# A minibinder on the helical face of a terminase

A glutamate lies among the exposed leucines and isoleucines of this terminase, offering a hydrogen-bonding partner on an otherwise oily stretch of helical surface. Against it sits a 66-residue minibinder of three helices.

The target, possibly a single domain of the full protein: MPTPTKPFSVLKSEGKSHRTKAELKVREQGEKALQTSQKIKPKKEVKKNKIAYKEFKRIVSLLDNIDKSDALYENVINRYAMLYAECYEFEEKRERFYNELNKLDEDYALDPDGMTIKEYYDTVSNIQKNILDLDKQLQNKRKMMLDIEKENIMTIASQLRTIPKSVEPAENPLLKVLRGE

The starting binder: NEYGEFSPFFAFLYALQQRKKKNYGEAIGILEYLADRARAMGDEELAEIIEELKEIVEEEQREAEQ

Computed backbone of the complex, before any changes:
């Protein structure tokens, strides 16, 4: 029995005389997917959100610059990118409530008979409550983002310290890793 | 930070990039700033880890200057 063999040899009938361009293209796409399996991939929710996807790509690029762009970080970077986008969107929503409040004040001043004083204050109170709810959610999301940032710093730092303790005696392993290897 | 919040993670990544480029003075300065910010936020564990990395980069700088 030959080795249970490389998946390529088993999965692909080498020596076939008839392969279409479509079959070759599918093979090429599969090989590219294998090459990207070590990369941090965006989840569907991140790809669908332009703000999240932009931040995701920025983080991955920064990790790549220090040779830490690897699947270990995939879940935490996707979570961080979504939190970033949610904060951005909540800040935009909060600004819209402030603008709504200002417009309400202007409209009431121009036409005081358009609503009762009670209706005016009830509406103001509802808008202010929405702003406070957004502020609370923003505070919580920013704390989660900071926790993720610290967790990633500690993870990378721990990897750098651990490698020198377990590697070659001829050179300080930590210095070798920190220098980009 | 244009977002209005300090981001230690991105500063940390930039410091490591500078270290890889052998821009040791820049990397050390950023790590020193990060440690000071971590202590200001009451996070002594993070500050200690950053200080340890700073010491490693300082040693690399000294070796490169020989």
């Amino acid at each position: 029995m030959p080795t249970p063999t490389k998946p390529f040899s088993v999965l692909k009938s080498e020596g076939k005389s008839h392969r279409t361009k479509a079959e070759l293209k599918v093979r090429e796409q599969g090989e590219k997917a294998l090459q990207t399996s070590q990369k941090i991939k965006p989840k569907k929710e991140v790809k669908k959100n332009k703000i999240a996807y932009k931040e995701f790509k920025r983080i991955v690029s920064l990790l790549d610059n220090i040779d830490k762009s690897d699947a270990l970080y995939e879940n935490v970077i996707n979570r961080y990118a979504m939190l970033y986008a949610e904060c951005y969107e909540f800040e935009e929503k909060r600004e819209r409530f402030y603008n709504e409040l200002n417009k309400l004040d202007e409209d009431y001043a121009l036409d005081p008979d358009g609503m009762t004083i009670k209706e005016y204050y009830d509406t103001v109170s509802n808008i202010q409550k929405n702003i406070l709810d957004l502020d609370k959610q923003l505070q919580n999301k920013r704390k989660m983002m900071l926790d993720i940032e610290k967790e990633n710093i500690m993870t990378i730092a721990s990897q750098l310290r651990t490698i020198p303790k377990s590697v070659e005696p001829a050179e300080n392993p930590l210095l070798k890793v920190l220098r980009g290897e | 930070n244009e977002y209005g919040e300090f981001s230690p993670f991105f500063a940390f990544l930039y410091a490591l990039q500078q270290r890889k480029k052998k821009n040791y003075g820049e990397a050390i300065g950023i790590l020193e700033y990060l440690a000071d910010r971590a202590r200001a936020m009451g996070d002594e564990e993070l500050a200690e880890i950053i200080e340890e990395l700073k010491e490693i980069v300082e040693e690399e700088q000294r070796e490169a200057e020989q």

The glutamate is the target's Glu149. The binder's first helix runs from there past the target's Leu62 and Ile66, while its third helix lies along Met154 and reaches Arg161. Every structure here is a prediction and every verdict on binding is drawn from those predictions, with nothing measured.

Each variant is built on and compared with the incumbent, the best design so far. Mutated residues always belong to the binder, and the partners they contact to the target.

## The first helix and its neighbours

The first variant changes Phe12 to Lys and Ile56 to Val. Phe12 rests against the target's Ile153 and Ile156, while Ile56 has no consistent partner. This variant ranks far lower, and the model cannot place it with confidence. There are no reliable new contacts to read, but putting a charge against two isoleucines seems a likelier cause than trimming a methylene from position 56.

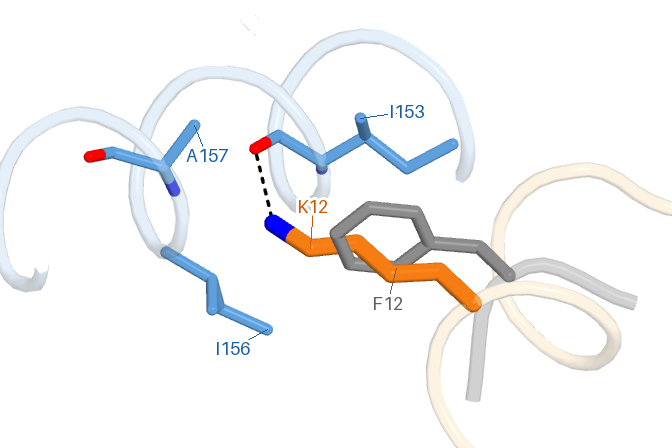
Phe12 to Lys beside Ile153, Ile156 and Ala157, with the old side chain gray, the new one orange and the target's residues blue. Each close-up shows one of several predicted models, with close polar atoms joined by dashes; the text counts only contacts that most of the models share.

Next come Phe9 to Leu and Gln17 to Asn. Phe9 touches Glu149 and Asn152, with a backbone hydrogen bond to the glutamate, and Gln17 leans on Asn65. The modelled interaction gets stronger, making this the incumbent. In an adjusted pose, Leu9 keeps the backbone bond and reaches Ile59 and Tyr80, while Asn17 hydrogen-bonds to Asn65 and the backbone of Leu62. The binder's Leu13 also gains Ile59, and its Leu16 gains Leu160. The smaller side chains may let the helix seat better, though their contributions cannot be separated.

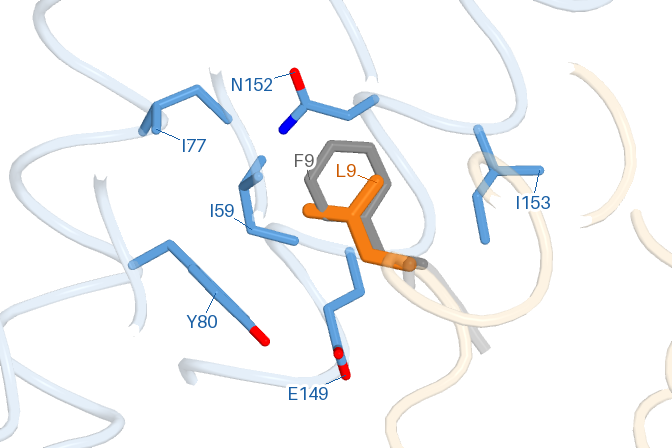
Phe9 to Leu near the target's Ile59, Tyr80 and Glu149, with the old binder superposed on the new pose.

Ala38 to Ile, at a second-helix position with no regular target contact, is paired with Ile49 to Thr, where the isoleucine touches Met154 and Arg161. The pair outperforms the incumbent in silico and is carried forward. Thr49 retains only Met154, Ile38 has no stable partner, and the binder's Leu9 loses Ile59, Tyr80 and its backbone bond as the binder moves. These contacts do not explain the gain.

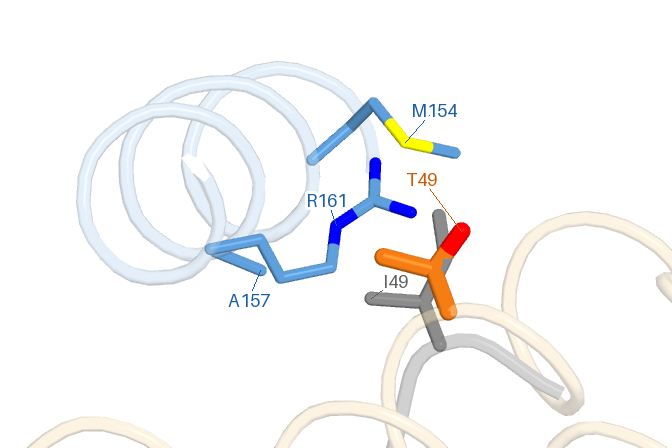
Ile49 to Thr, with the target's Met154, Ala157 and Arg161.

The next variant combines Ser7 to His, Leu13 to Asp and Thr49 to Trp. Ser7 hydrogen-bonds to Glu149, Leu13 nestles among Ile59, Leu62 and Leu63, and Thr49 touches Met154. The set is predicted to destabilize the complex, and the binder docks differently. His7 hydrogen-bonds to Glu55 and Arg58, Asp13 pairs with Lys68, and Trp49 meets Ala157 and Leu160. A carboxylate is costly to bury, so Asp13 plausibly drives the helix off its hydrophobic seat, though the two bulky replacements could contribute.

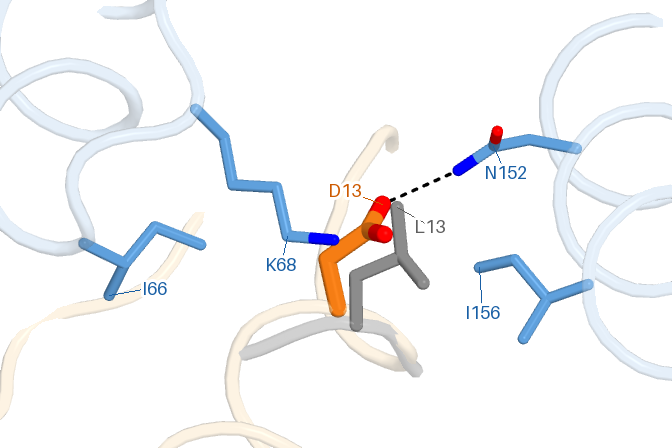
Leu13 to Asp near the target's Ile66 and Lys68, with the old binder overlaid on the new pose.

## The polar rim

Asn17 to Ser alters the residue bonded to Leu62 and Asn65, and Glu63 to Asp shortens the binder's salt-bridge partner for Lys165. The ranking is essentially unchanged, so the incumbent stays. Ser17 only grazes Asn65 and Ile66, and Asp63 lies by the target's Arg19 and Leu24. The original polar contacts appear dispensable, or are offset by others, such as a new salt bridge from the binder's Arg19 to the target's Glu31.

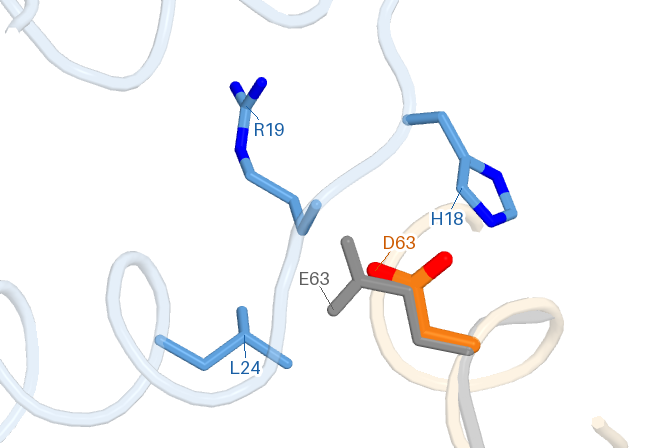
Glu63 to Asp with the target's His18, Arg19 and Leu24, the old binder fitted onto the new pose.

Phe10 to Arg, Glu52 to Asp and Leu53 to Met arrive together. Phe10 lies against Arg58 and Leu62, Glu52 pairs with Arg161, and Leu53 touches Leu160. By the model, binding is about as likely as before. Arg10 forms a salt bridge with Glu55 but sits near the like-charged Arg58, effects that may cancel. Asp52 keeps its ionic partner, and Met53 covers Ala157 as well as Leu160.

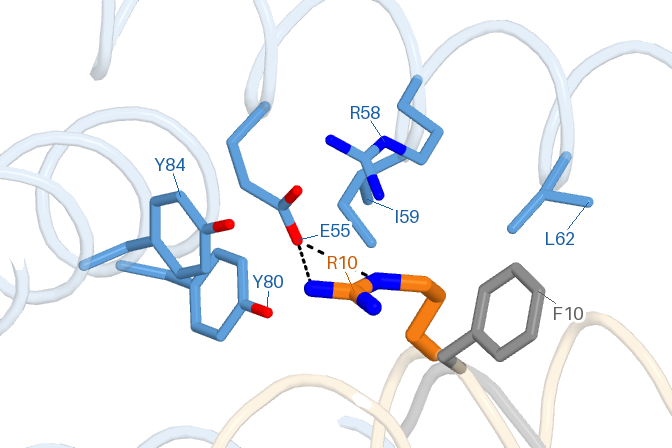
Phe10 to Arg among the target's Glu55, Arg58, Ile59 and Leu62.

## The hydrophobic contacts of the first and third helices

Leu16 to Trp enlarges a side chain touching Ile66 and Leu160, and Leu46 to Pro replaces one spanning Lys150, Ile153 and Met154. The modelled interaction gets much weaker. Trp16 keeps both partners, whereas Pro46 holds only Met154. Lost packing and a proline in the third helix offer one explanation, and crowding by the indole another.

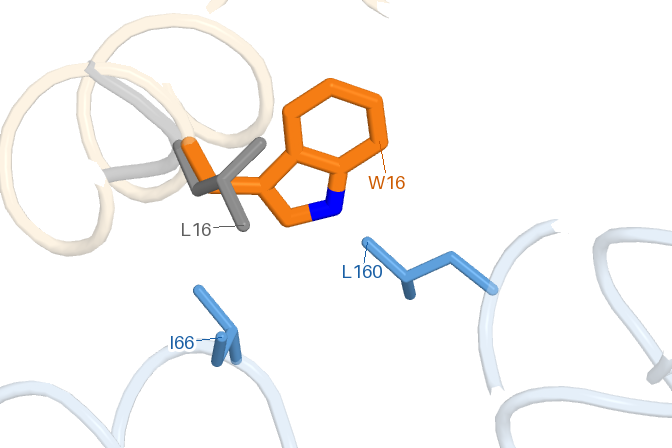
Leu16 to Trp beside the target's Ile66 and Leu160, with the old binder superposed on the new pose.

Tyr3 to Asp changes a loop residue that just brushes Arg142, and Leu9 to Met one that now touches only Glu149. The variant performs on a par with the incumbent in silico. Asp3 has no lasting contact. Met9 reaches Ile59, Tyr80 and Asn152 and restores the backbone bond to Glu149, but the binder's Leu13 slips off Ile59. A flexible hydrophobic side chain seems to suit position 9, with gains there perhaps balanced by losses nearby.

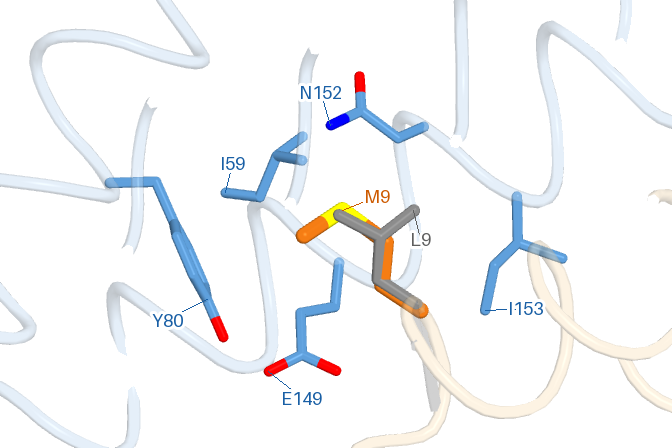
Leu9 to Met near the target's Ile59, Tyr80, Glu149 and Asn152, with the old binder overlaid on the new pose.

Another variant makes Leu9 to Ser, Lys20 to Leu and Glu59 to Gln. Leu9 adjoins Glu149, while Lys20 and Glu59 form salt bridges with the target's Asp67 and Lys165, respectively. It ranks far below the incumbent. Ser9 stays by Glu149, Leu20 settles against Ile66, and Gln59 scarcely reaches Lys165. Losing hydrophobic bulk at position 9 and the ionic link at position 20 could both matter, but neither is isolated.

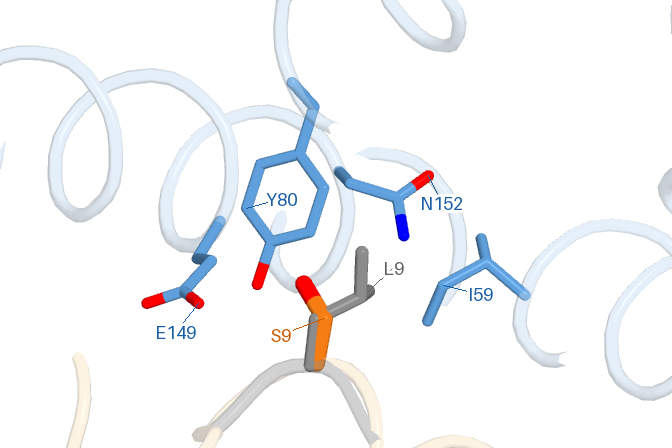
Leu9 to Ser with the target's Ile59, Tyr80, Glu149 and Asn152, the old binder fitted onto the new pose.

Asn17 to Tyr puts a ring in place of the amide bonded to Leu62 and Asn65, and Glu45 to Leu removes a charge beside Met154. The modelled interaction holds about steady. Tyr17 rests on Asn65 without the hydrogen bonds, and Leu45 still touches Met154. Both positions probably sit near enough to solvent to accept quite different chemistry.

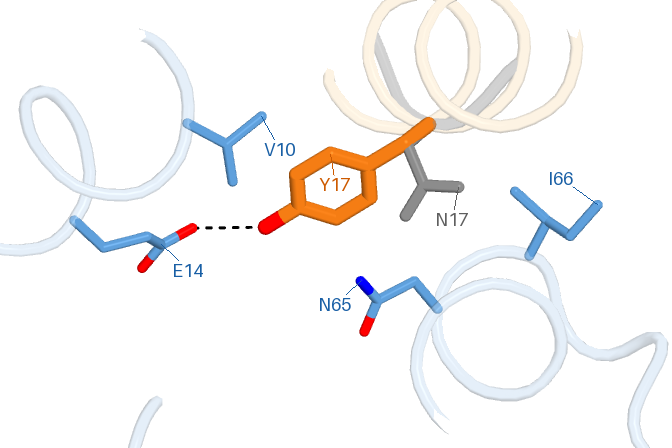
Asn17 to Tyr near the target's Asn65 and Ile66, with the old binder superposed on the new pose.

Leu9 to Ile, Phe10 to Trp and Leu16 to Pro all fall in the first helix. The old residues touch, in turn, Glu149, the Arg58 and Leu62 pair, and the Ile66 and Leu160 pair. The combination is predicted to destabilize the complex severely. Ile9 adds Tyr80 and Trp10 keeps its partners, but Pro16 loses Leu160. Proline is the main suspect, since it lacks the amide hydrogen needed in the middle of a helix.

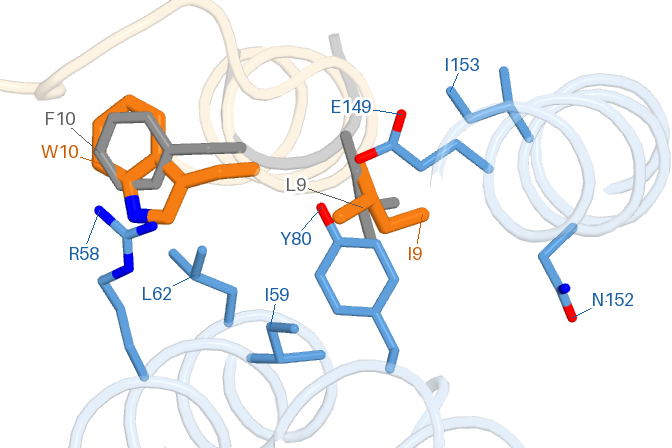
Phe10 to Trp and Leu9 to Ile, with the target's Arg58, Leu62, Tyr80 and Glu149.

## The flanks of the site

Phe10 to Leu shrinks the side chain against Arg58 and Leu62, while Glu59 to Lys reverses the binder's charge opposite Lys165. The ranking hardly moves. Leu10 keeps only Arg58, and Lys59 finds no regular partner. Neither the ring nor this outlying salt bridge looks essential, which also makes Gln59 an unlikely cause of the earlier drop.

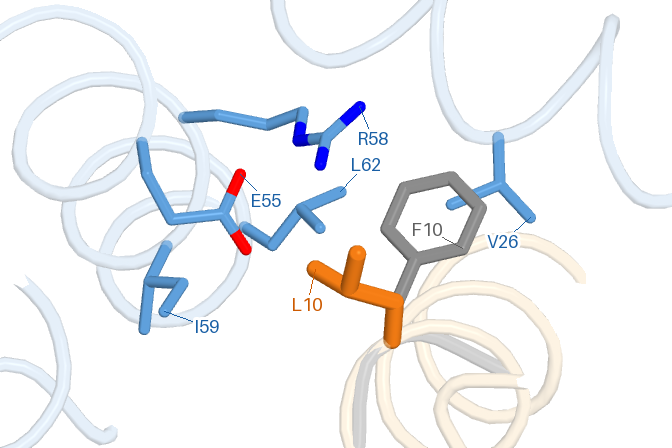
Phe10 to Leu near the target's Arg58, Ile59 and Leu62, with the old binder overlaid on the new pose.

Asn17 to Pro replaces the hydrogen-bonding partner of Leu62 and Asn65, and Glu52 to Arg replaces the acid paired with Arg161. This variant is far less likely to bind, by the model. Pro17 lies against Asn65 and Ile66, Arg52 faces the like-charged Arg161, and the binder's Leu53 loses Leu160. Since serine and tyrosine are tolerated at position 17, helix distortion or charge repulsion is a better explanation than the missing hydrogen bonds.

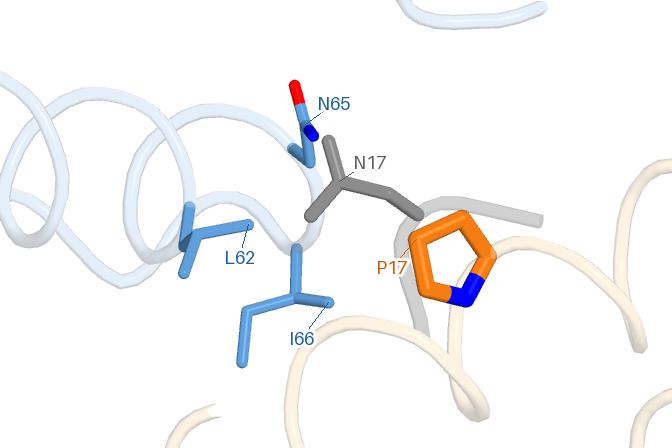
Asn17 to Pro beside the target's Leu62, Asn65 and Ile66.

Leu16 to Lys, at the contact with Ile66 and Leu160, is combined with Asn17 to Ser, next to Leu62 and Asn65. The variant underperforms by a wide margin in silico, and no dependable docking emerges. Ser17 has already appeared without a net penalty, so suspicion falls on Lys16, which brings a charge to two aliphatic partners.

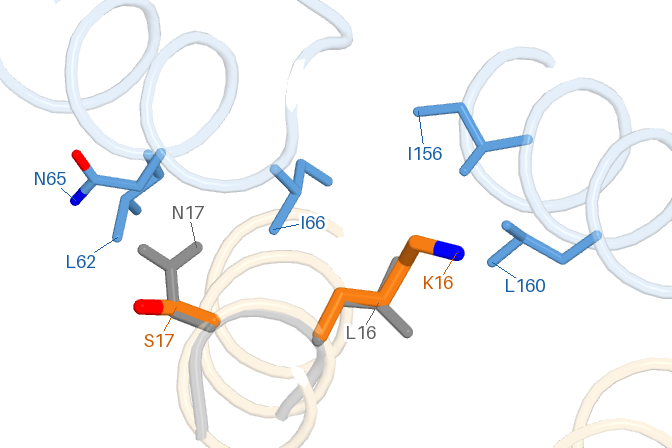
Leu16 to Lys and Asn17 to Ser near the target's Leu62, Asn65, Ile66 and Leu160, with the variant laid onto the earlier design's pose.

## The amino-terminal loop and the helical faces

Ser7 to Pro, Glu45 to Arg and Ile56 to Gln change residues that, respectively, hydrogen-bond to Glu149, touch Met154 and lean on Arg161. Together they are predicted to stabilize the complex, and the variant becomes the incumbent. Pro7 meets Tyr84, Arg45 stays against Met154, and Gln56 skims Leu160, Arg161 and Thr162. The binder's Leu9 regains Ile59 and its backbone bond to Glu149, and its Ile38 now reaches Lys150. A proline just ahead of the helix may stiffen the loop in a useful shape, although the credit belongs to the set.

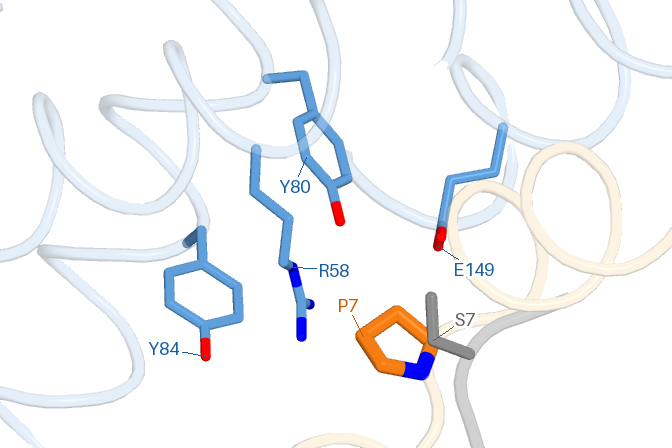
Ser7 to Pro, with the target's Arg58, Tyr80, Tyr84 and Glu149.

Phe12 to Tyr adds a hydroxyl to the ring contacting Ile153, Ile156 and Ala157, and Met41 to Gly removes a second-helix side chain that touches Leu146. The modelled interaction gets weaker. Tyr12 keeps the isoleucines but loses Ala157, Gly41 has no steady partner, and the binder's Leu9 and Leu13 both leave Ile59. The hydroxyl may fit poorly on this nonpolar patch, and glycine may loosen the helix as well as giving up a contact.

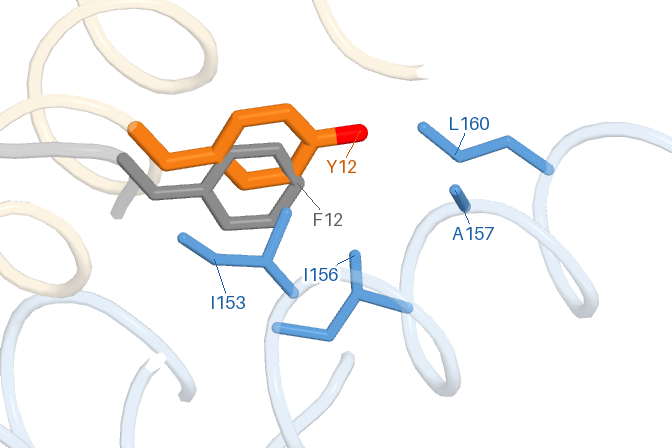
Phe12 to Tyr against the target's Ile153, Ile156, Ala157 and Leu160.

Phe10 to Ala and Glu52 to Ala cut back the side chains that meet Arg58 and Leu62 on one flank and Arg161 on the other. The predicted stability of the complex is much the same. Both alanines make only glancing contact, suggesting that neither original side chain carries much of the interface.

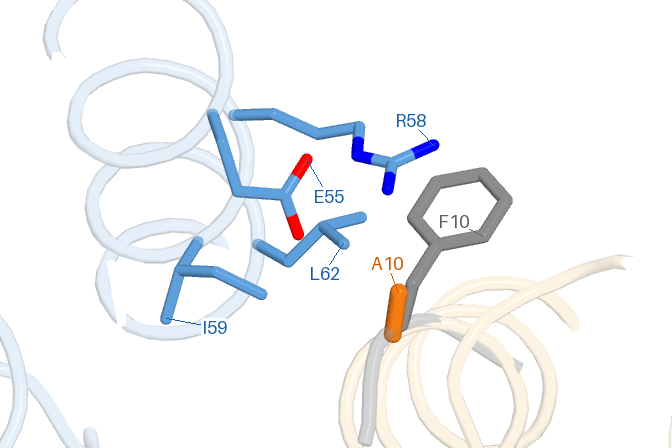
Phe10 to Ala with the target's Glu55, Arg58, Ile59 and Leu62.

Tyr3 to Ile alters the loop residue that brushes Arg142, and Glu52 to Asp shortens the partner of Arg161. The variant ranks level with the incumbent, which is retained. Ile3 makes no consistent contact and Asp52 preserves the salt bridge, so little changes at the interface.

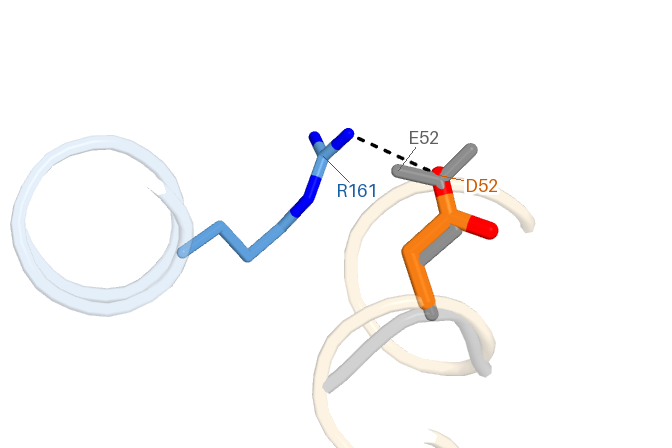
Glu52 to Asp opposite the target's Arg161.

## The interface as a whole

The best design is the variant that introduces Pro7, Arg45 and Gln56, inheriting Leu9, Asn17, Ile38 and Thr49. It ranks far higher than the starting binder, and its interface is predicted with confidence.

Its sequence: NEYGEFPPLFAFLYALNQRKKKNYGEAIGILEYLADRIRAMGDERLAETIEELKEQVEEEQREAEQ

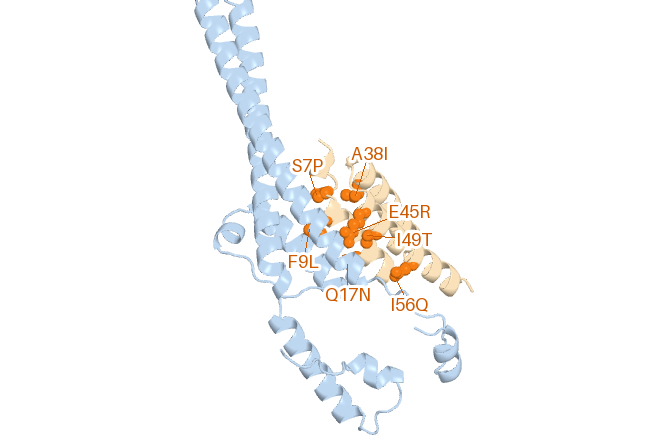
The final complex, with the target pale blue, the binder pale orange and side chains that differ from the start as orange spheres.

The predictions favor an unbroken first helix with a nonpolar face: phenylalanine at 12 against the target's Ile153, Ile156 and Ala157, leucine at 13 against Ile59, Leu62 and Leu63, and leucine at 16 against Ile66 and Leu160. Position 9 suits leucine or methionine, with its backbone bonded to Glu149. The binder's Met41 and Leu46 extend the hydrophobic contact, and its Lys20 pairs with the target's Asp67. These preferences are inferred from mutations made in groups.

The edges allow more freedom. The binder's positions 3, 10, 17, 45 and 59 accept varied side chains, and 52 takes either acid or alanine. Proline is accommodated at loop position 7, beside the target's Tyr84. What the predictions disfavor is charge at 12, 13 or 16, proline at helical positions 16, 17 or 46, and possibly a positive residue facing the target's Arg161.